# Side-chain substitutions in a minibinder against a DUF2591 protein

The site on this target, a DUF2591 domain-containing protein from Bradyrhizobium, posed a mixed chemical problem. It combined an exposed strand edge, charged side chains and nonpolar patches, so a partner had to cover greasy surface while compensating polar groups for the water they lost. All structures and outcomes here were computed, and none has been tested experimentally.

Target sequence: MVDAMNNETLFNCYTHNAEPEWSGFTALEIGGCIDEGDITHGGVPDNLAQFWTVYGRCTWGGVEAISDCDTRVLAVAVAAELGRRSNLPVRNE

Starting binder sequence: MSLVEILQRILREEGFEALVKYLKELEKAEGIGKVVAEDFNYYVTVIIYDKNGNKLRRIYLEKQ

In silico complex, binder last:
């Protein structure tokens, strides 16, 4: 049975919470974020982060936001589930 | 080649101004309403919106 999490929890960075095409990603990553009005800053240390984003790492570099999570525990769970669906490694180190 | 890979290559090989020119052409694609790029010290952000103003994709590009 595939996971019990709904699409909003898994894919909220996309319109209609649509599952992305996984072939463009090489790994999943978690990073802390701060939202400052119109700008969302990534790469924020956990002790300063307001929320945590699960990203898809792209072959040539760069990342794409897949899910914004209110807690790091949720982000870890989301990343694990997305890794299971996509067969992508989760790189937390 | 994915869109993120294309954008990353342009930024790395040709720079931010070239990226902006490419993104203006991307705005003509079906389903895309607006594409916003912001140039920060350590990365470039690219946000793609649909015709209704909803965020479609949020991308962070690395600066070398």
């Amino acid at each position: 049975m595939v996971d019990a999490m709904n699409n909003e929890t898994l894919f909220n960075c996309y319109t209609h919470n649509a599952e992305p095409e996984w072939s463009g990603f090489t790994a999943l990553e978690i990073g802390g974020c701060i939202d400052e009005g119109d700008i969302t800053h990534g790469g924020v240390p956990d002790n300063l982060a307001q929320f945590w984003t699960v990203y898809g790492r792209c072959t040539w570099g760069g990342v794409e936001a897949i899910s914004d999570c209110d807690t790091r525990v949720l982000a870890v769970a989301v990343a694990a589930e997305l890794g299971r669906r996509s067969n992508l490694p989760v790189r937390n180190e | 080649m994915s869109l993120v890979e294309i954008l990353q290559r342009i930024l790395r090989e040709e720079g931010f101004e070239a990226l902006v020119k490419y993104l203006k052409e991307l705005e003509k694609a079906e389903g895309i309403g607006k594409v916003v790029a912001e140039d920060f010290n350590y990365y470039v952000t690219v946000i793609i919106y649909d015709k209704n103003g909803n965020k479609l994709r949020r991308i962070y590009l690395e600066k070398q």

In the starting model, the binder's third strand paired with the target through backbone hydrogen bonds from binder R58 and Y60 to target A65 and V63. Its first helix lay against the turn around target W60. Each candidate was made from, and compared with, the best design up to that point, called the working design.

## R9Q+R58Q

The candidate carrying R9Q+R58Q ranked far worse than the starting design and could not be placed reliably on the target. Binder R58 had rested against target T40 and A65 and formed a salt bridge with D68, whereas binder R9, in the first helix, had no steady partner. Losing that salt bridge was the likelier cause, although the substitutions were not separated.

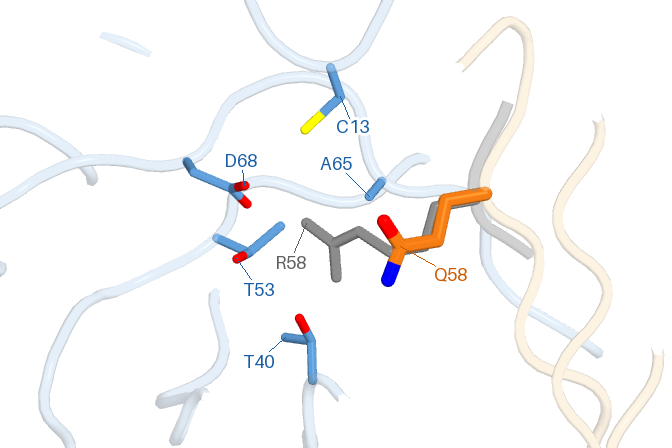
R58Q overlaid on the earlier pose, with the old side chain gray, the new one orange, and target residues including T40, A65 and D68 blue. In every panel, a dashed line is a polar contact in that particular model; the description keeps to bonds found in a majority of the models.

## R57M

R57M, in the third strand, caused a large predicted loss. Binder R57 had formed a salt bridge with target E64, and the candidate had no dependable binding mode. Methionine keeps a long, flexible chain but lacks the charge, suggesting that length alone was insufficient beside this carboxylate.

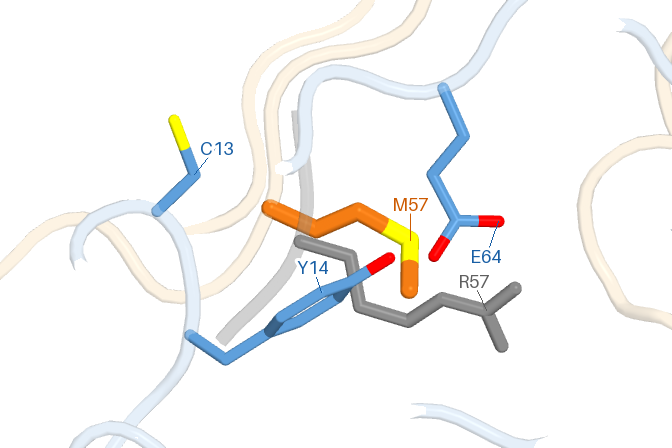
Binder R57M beside target C13, Y14 and E64.

## R57P

With R57P, predicted affinity also decreased sharply, and no credible complex emerged. Proline cannot form the salt bridge to target E64 and may distort a strand, but the methionine result suggested that losing arginine was explanation enough. The starting sequence remained the working design.

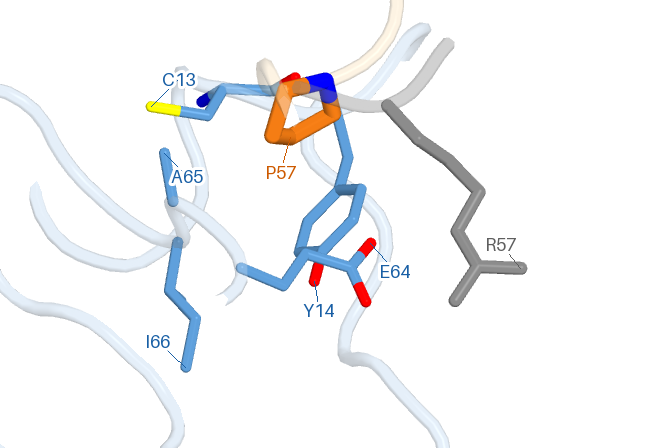
R57P overlaid on the earlier pose, near target Y14, E64 and A65.

## R12Y+L56K

R12Y+L56K ranked better and became the working design. In the first helix, binder R12 had donated a hydrogen bond to the backbone of target W60, which Y12 only grazed. In the third strand, binder L56 had leaned on target T15, while K56 made marginal contact with C13, Y14 and T15. These lighter contacts did not explain the gain.

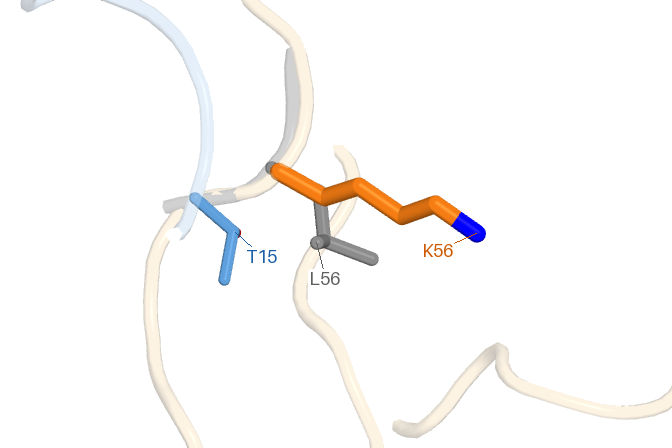
Binder L56K next to target T15.

## Y60H

The modelled interaction got weaker with Y60H. Histidine retained the backbone pairing with target V63 and the packing against Y55 and V63, but lost the hydrogen bond to the backbone of target T40. Its shorter side chain probably could not reach as far as the tyrosine hydroxyl. The bond from binder E5 to target T59 also disappeared.

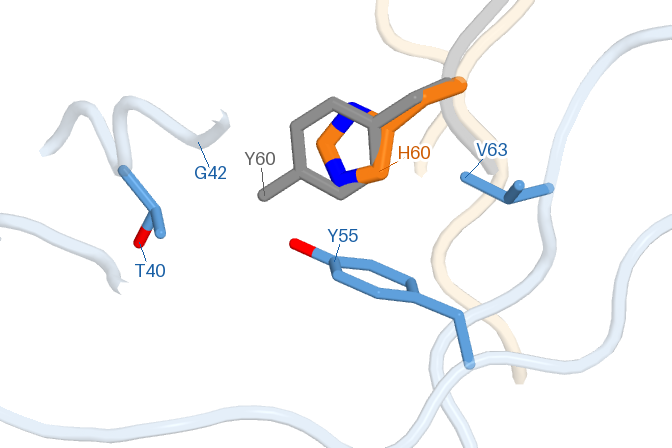
Binder Y60H among target T40, G42, Y55 and V63.

## Q8I+I59Y

Combining Q8I+I59Y produced a predicted loss. Binder Q8, in the first helix, had touched target G61 and hydrogen-bonded to the G62 backbone; isoleucine, with no polar tip, lay against target W60 instead. Binder Y59 kept the contact with target E64.

Elsewhere, binder Y60 gained contact with target G42, and binder E62 a backbone bond with target G61, while hydrogen bonds from binder E5 and Y43 to target T59 and H41 vanished. Lost polar bonds may have outweighed the additions, but neither substitution was isolated.

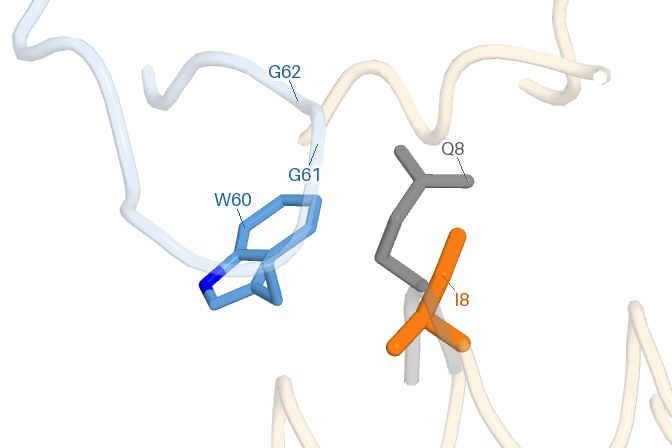
Binder Q8I beside target W60, G61 and G62.

## V4W+Y12W+E62Q

The triple substitution V4W+Y12W+E62Q ranked far worse, leaving the binder's placement uncertain. Binder V4 had fitted against target C58 and E64, binder Y12 had skimmed target W60, and binder loop residue E62 had formed a salt bridge with target R57. Crowding by tryptophan and removal of the negative charge were both plausible causes.

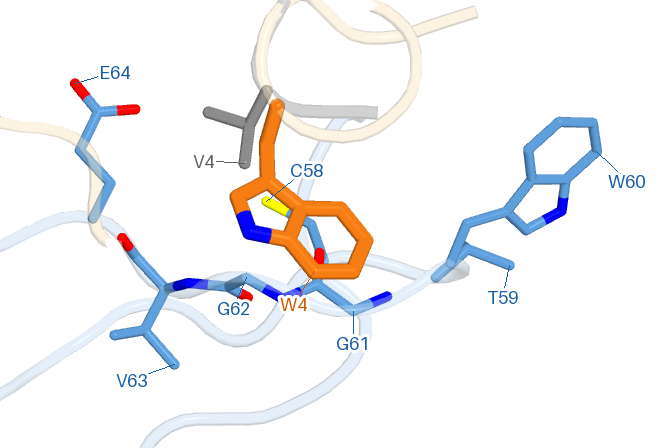
V4W overlaid on the earlier pose, against target C58 through E64.

## Q8K+F40L

Predicted affinity decreased greatly with Q8K+F40L. Binder K8 contacted target W60 and bonded to its backbone, replacing glutamine's contacts with G61 and G62. In a binder loop, L40 kept phenylalanine's contact with target I39 but not H41. The hydrogen bonds from binder E5 and Y43 were again lost. The helix may have sat less well on the target's turn, though the pair left the cause open.

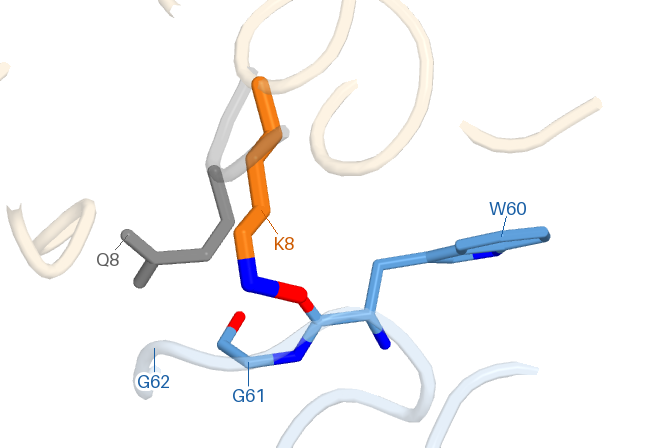
Binder Q8K with target W60, G61 and G62.

## M1N

M1N left the ranking essentially unchanged and was not kept. Neither methionine nor asparagine at the binder's amino terminus held a steady contact with the target, which probably explained the indifference to polarity.

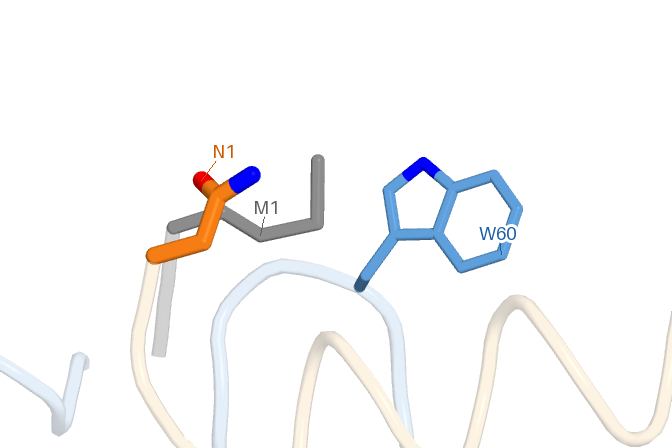
Binder M1N shown with target W60.

## E5V

Predicted affinity stayed about the same with E5V, so E5 was retained. This first-helix glutamate had hydrogen-bonded to target T59 and lain against W60, whereas valine simply rested on T59. The hydrogen bond either contributed little or was offset by the new nonpolar contact.

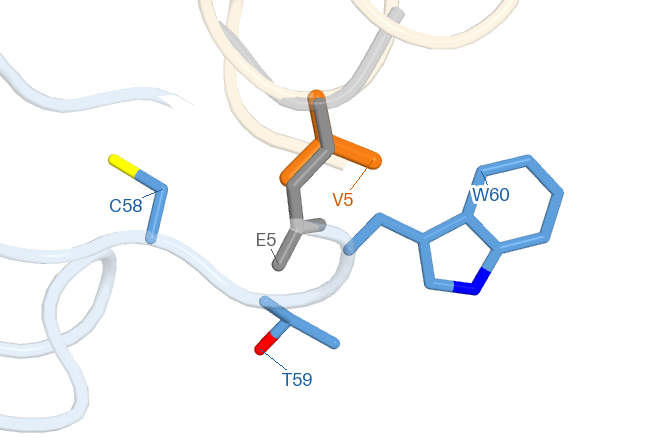
Binder E5V near target C58, T59 and W60.

## R9F+F40L

R9F+F40L gave a predicted gain, and both substitutions were carried forward. Binder R9 had contacted target W60 in the working design, but F9 found no steady partner. Binder L40 kept target I39 and gave up H41. The contacts offered no reason for the improvement. Leucine was evidently acceptable here, which pointed toward Q8K as the source of the earlier loss with Q8K+F40L.

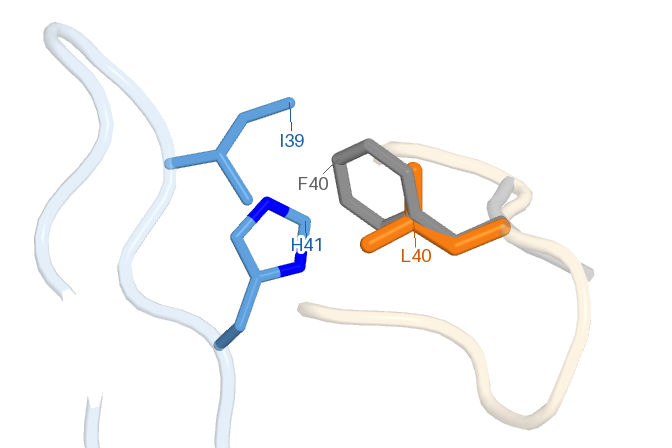
Binder F40L beside target I39 and H41.

## D50K+E62Y

The modelled interaction became much weaker with D50K+E62Y, and no reliable arrangement was found. Both positions lay in binder loops: D50 had only brushed target T15, while E62 had paired with target R57. As in the candidate containing E62Q, loss of that salt bridge was a reasonable suspect, though the charge reversal at position 50 could have contributed.

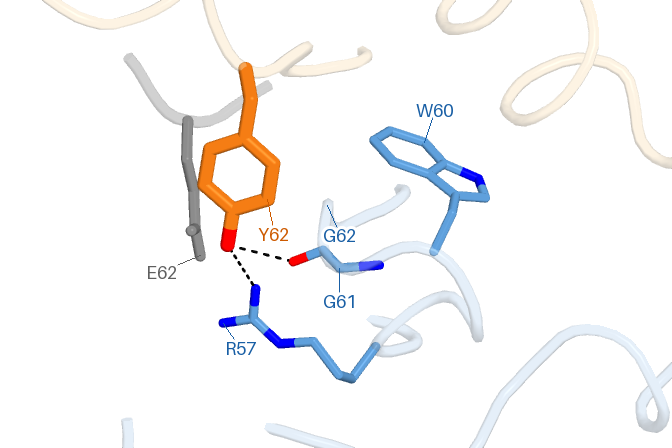
Binder E62Y with target R57, W60, G61 and G62.

## I59L

I59L made no appreciable difference to the ranking and was not adopted. Leucine lay against target E64 as isoleucine had. Binder Q8 lost its contacts with target G61 and G62, and binder K55 its backbone bond to target T15, suggesting that these interactions could lapse without much cost.

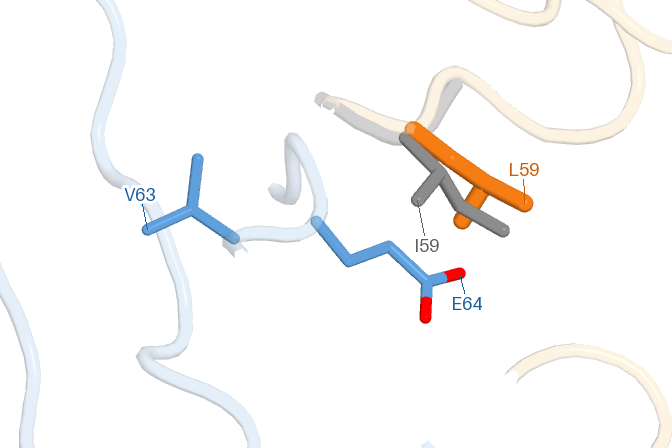
Binder I59L next to target V63 and E64.

## V4L

Predicted affinity increased with V4L, which joined the working design. Valine had contacted target C58, G62 and E64; leucine kept C58 and G62 and reached F25 and V63 in place of E64. Its extra carbon probably let the first helix fill this nonpolar patch more fully. Binder M1 also gained contact with target W60, and binder E5 exchanged its bond to target T59 for packing against C58.

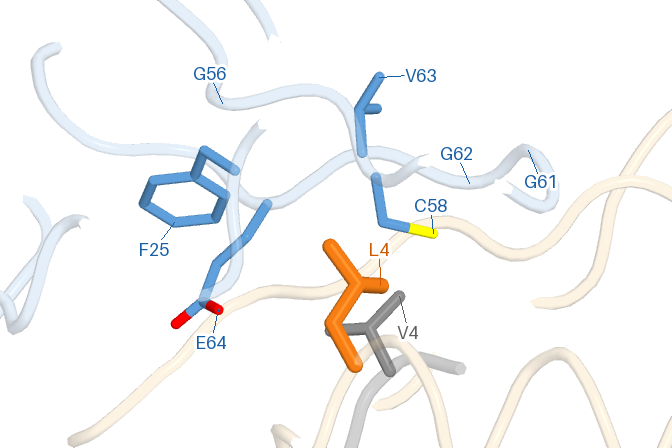
Binder V4L among target residues including F25, C58, G62 and V63.

## I59M

The I59M candidate ranked about level with the working design, which kept isoleucine. Methionine preserved the contact with target E64, and binder E38 newly touched target I39. Together with I59L, this suggested that the position accepted medium-sized nonpolar chains of different shapes.

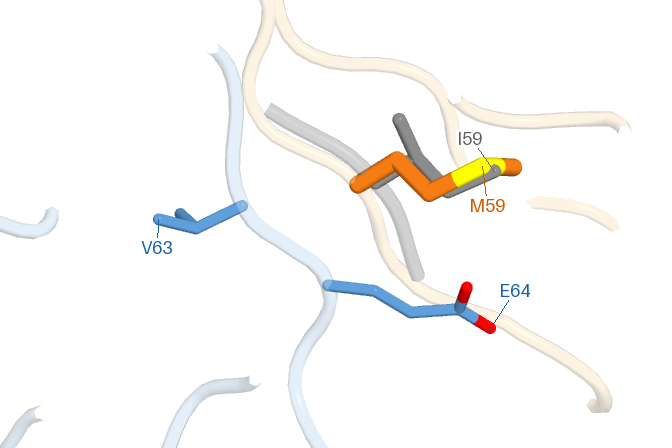
Binder I59M beside target V63 and E64.

## L40F+E62L

A predicted loss followed L40F+E62L. Binder F40 regained target H41, while binder L62 lay against target G61 and G62 without the salt bridge to target R57. Binder L4 shifted from target F25 and C58 toward W60, which also gained binder I59 and lost binder M1 as neighbours. Binder E38 met target I39. The missing charge and the altered seating of L4 may both have mattered, but neither substitution was tested alone in this design.

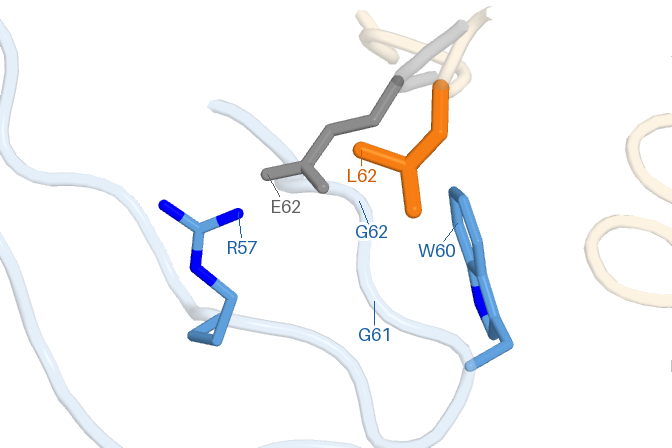
Binder E62L near target R57, W60, G61 and G62.

## Y12E+Y60H

Y12E+Y60H ranked far worse. Binder E12 lost tyrosine's faint contact with target W60, and binder H60 again preserved strand pairing without the hydrogen bond to target T40. Binder L4 lost target G62 and V63, and binder M1 lost target W60, although binder E38 gained target I39. The direction agreed with Y60H alone; the greater size might have reflected Y12E or the changed background.

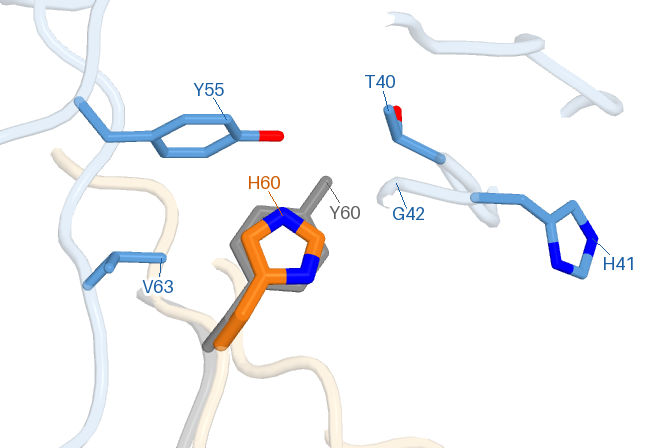
Binder Y60H with target T40, H41, G42, Y55 and V63.

## I47H+K55P+I59M

The modelled interaction got stronger with I47H+K55P+I59M, and all three were kept. In the binder's second strand, position 47 moved its glancing contact from target D38 to T40. Binder P55 retained the backbone bond to target T15, and binder M59 stayed against target E64. Binder E38 gained target I39, while binder M1 left target W60.

These small shifts did not account for the gain. Proline may have stiffened its loop, and I59M alone had been neutral, but no single substitution could be credited.

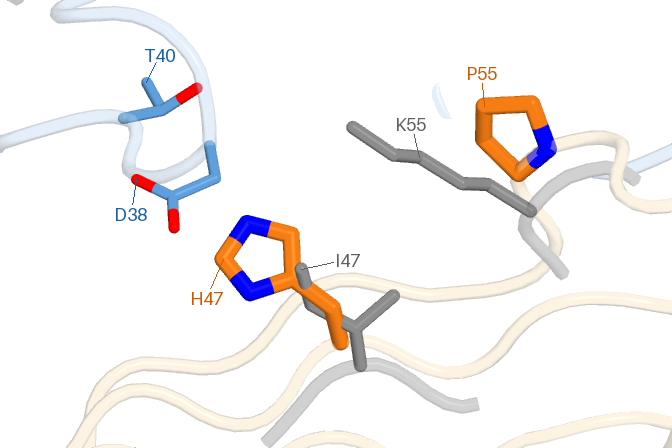
Binder K55P and I47H, with target D38 and T40.

## L4F+L40R+M59L

L4F+L40R+M59L brought a large predicted loss. Binder F4 kept target C58, G62 and V63 but lost F25, binder R40 contacted target H41 instead of I39, and binder L59 remained on target E64. Binder E5 also left target C58, and binder Q8 lost its bond to target G62. Because leucine had been tolerated at position 59, a poorly fitting ring at 4 or a charge at 40 seemed the likelier cause.

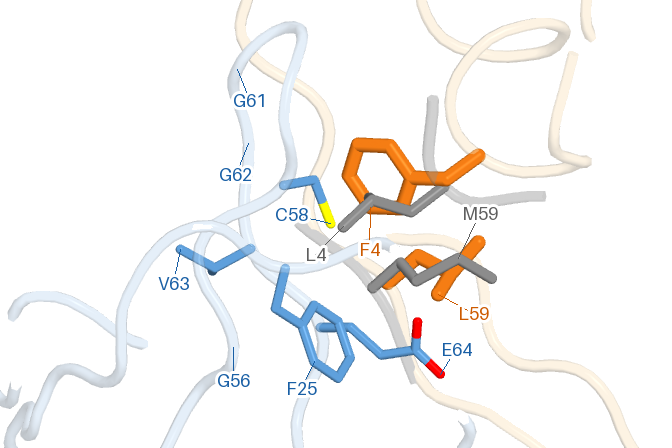
Binder L4F and M59L near target F25, C58, G62, V63 and E64.

## The resulting design and the target's preferences

The best design overall came from the I47H+K55P+I59M candidate. It carried V4L+R9F+R12Y+F40L+I47H+K55P+L56K+I59M, ranked far better than the start, and had a confidently predicted interface.

Final binder sequence: MSLLEILQFILYEEGFEALVKYLKELEKAEGIGKVVAEDLNYYVTVHIYDKNGNPKRRMYLEKQ

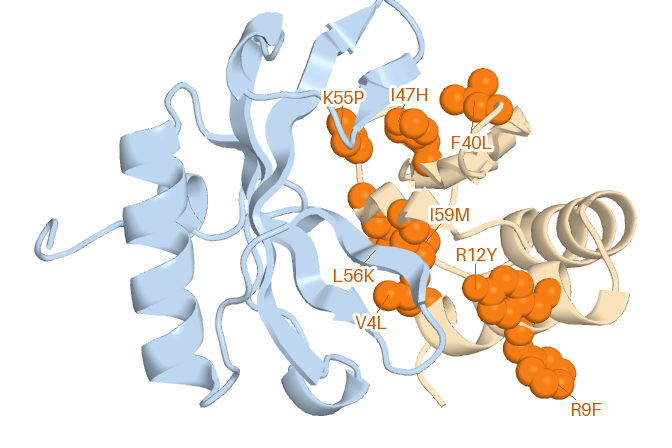
The whole final complex, with the target pale blue, the binder pale orange, and side chains that differ from the start as orange spheres.

The predictions favored a binder strand paired with target V63 and A65 and flanked by complementary charges: binder R57 facing target E64, binder R58 facing target D68, and binder E62 facing target R57. Every candidate that removed one of these charges ranked worse, although only binder R57 was tested alone. At binder position 60, tyrosine was preferred to histidine, probably because it could both cover target Y55 and V63 and reach the T40 backbone.

Around that strand, the models favored moderately sized nonpolar side chains: leucine at binder position 4 against target F25 and C58, leucine at 40 beside target I39 (tested only in combinations), and isoleucine, leucine or methionine at 59. On the weaker evidence of combined substitutions, they also favored keeping glutamine at binder position 8 and avoiding large aromatics at 4 and arginine at 40. The clearest changes to avoid were those that gave up a salt bridge or the tyrosine on the paired strand.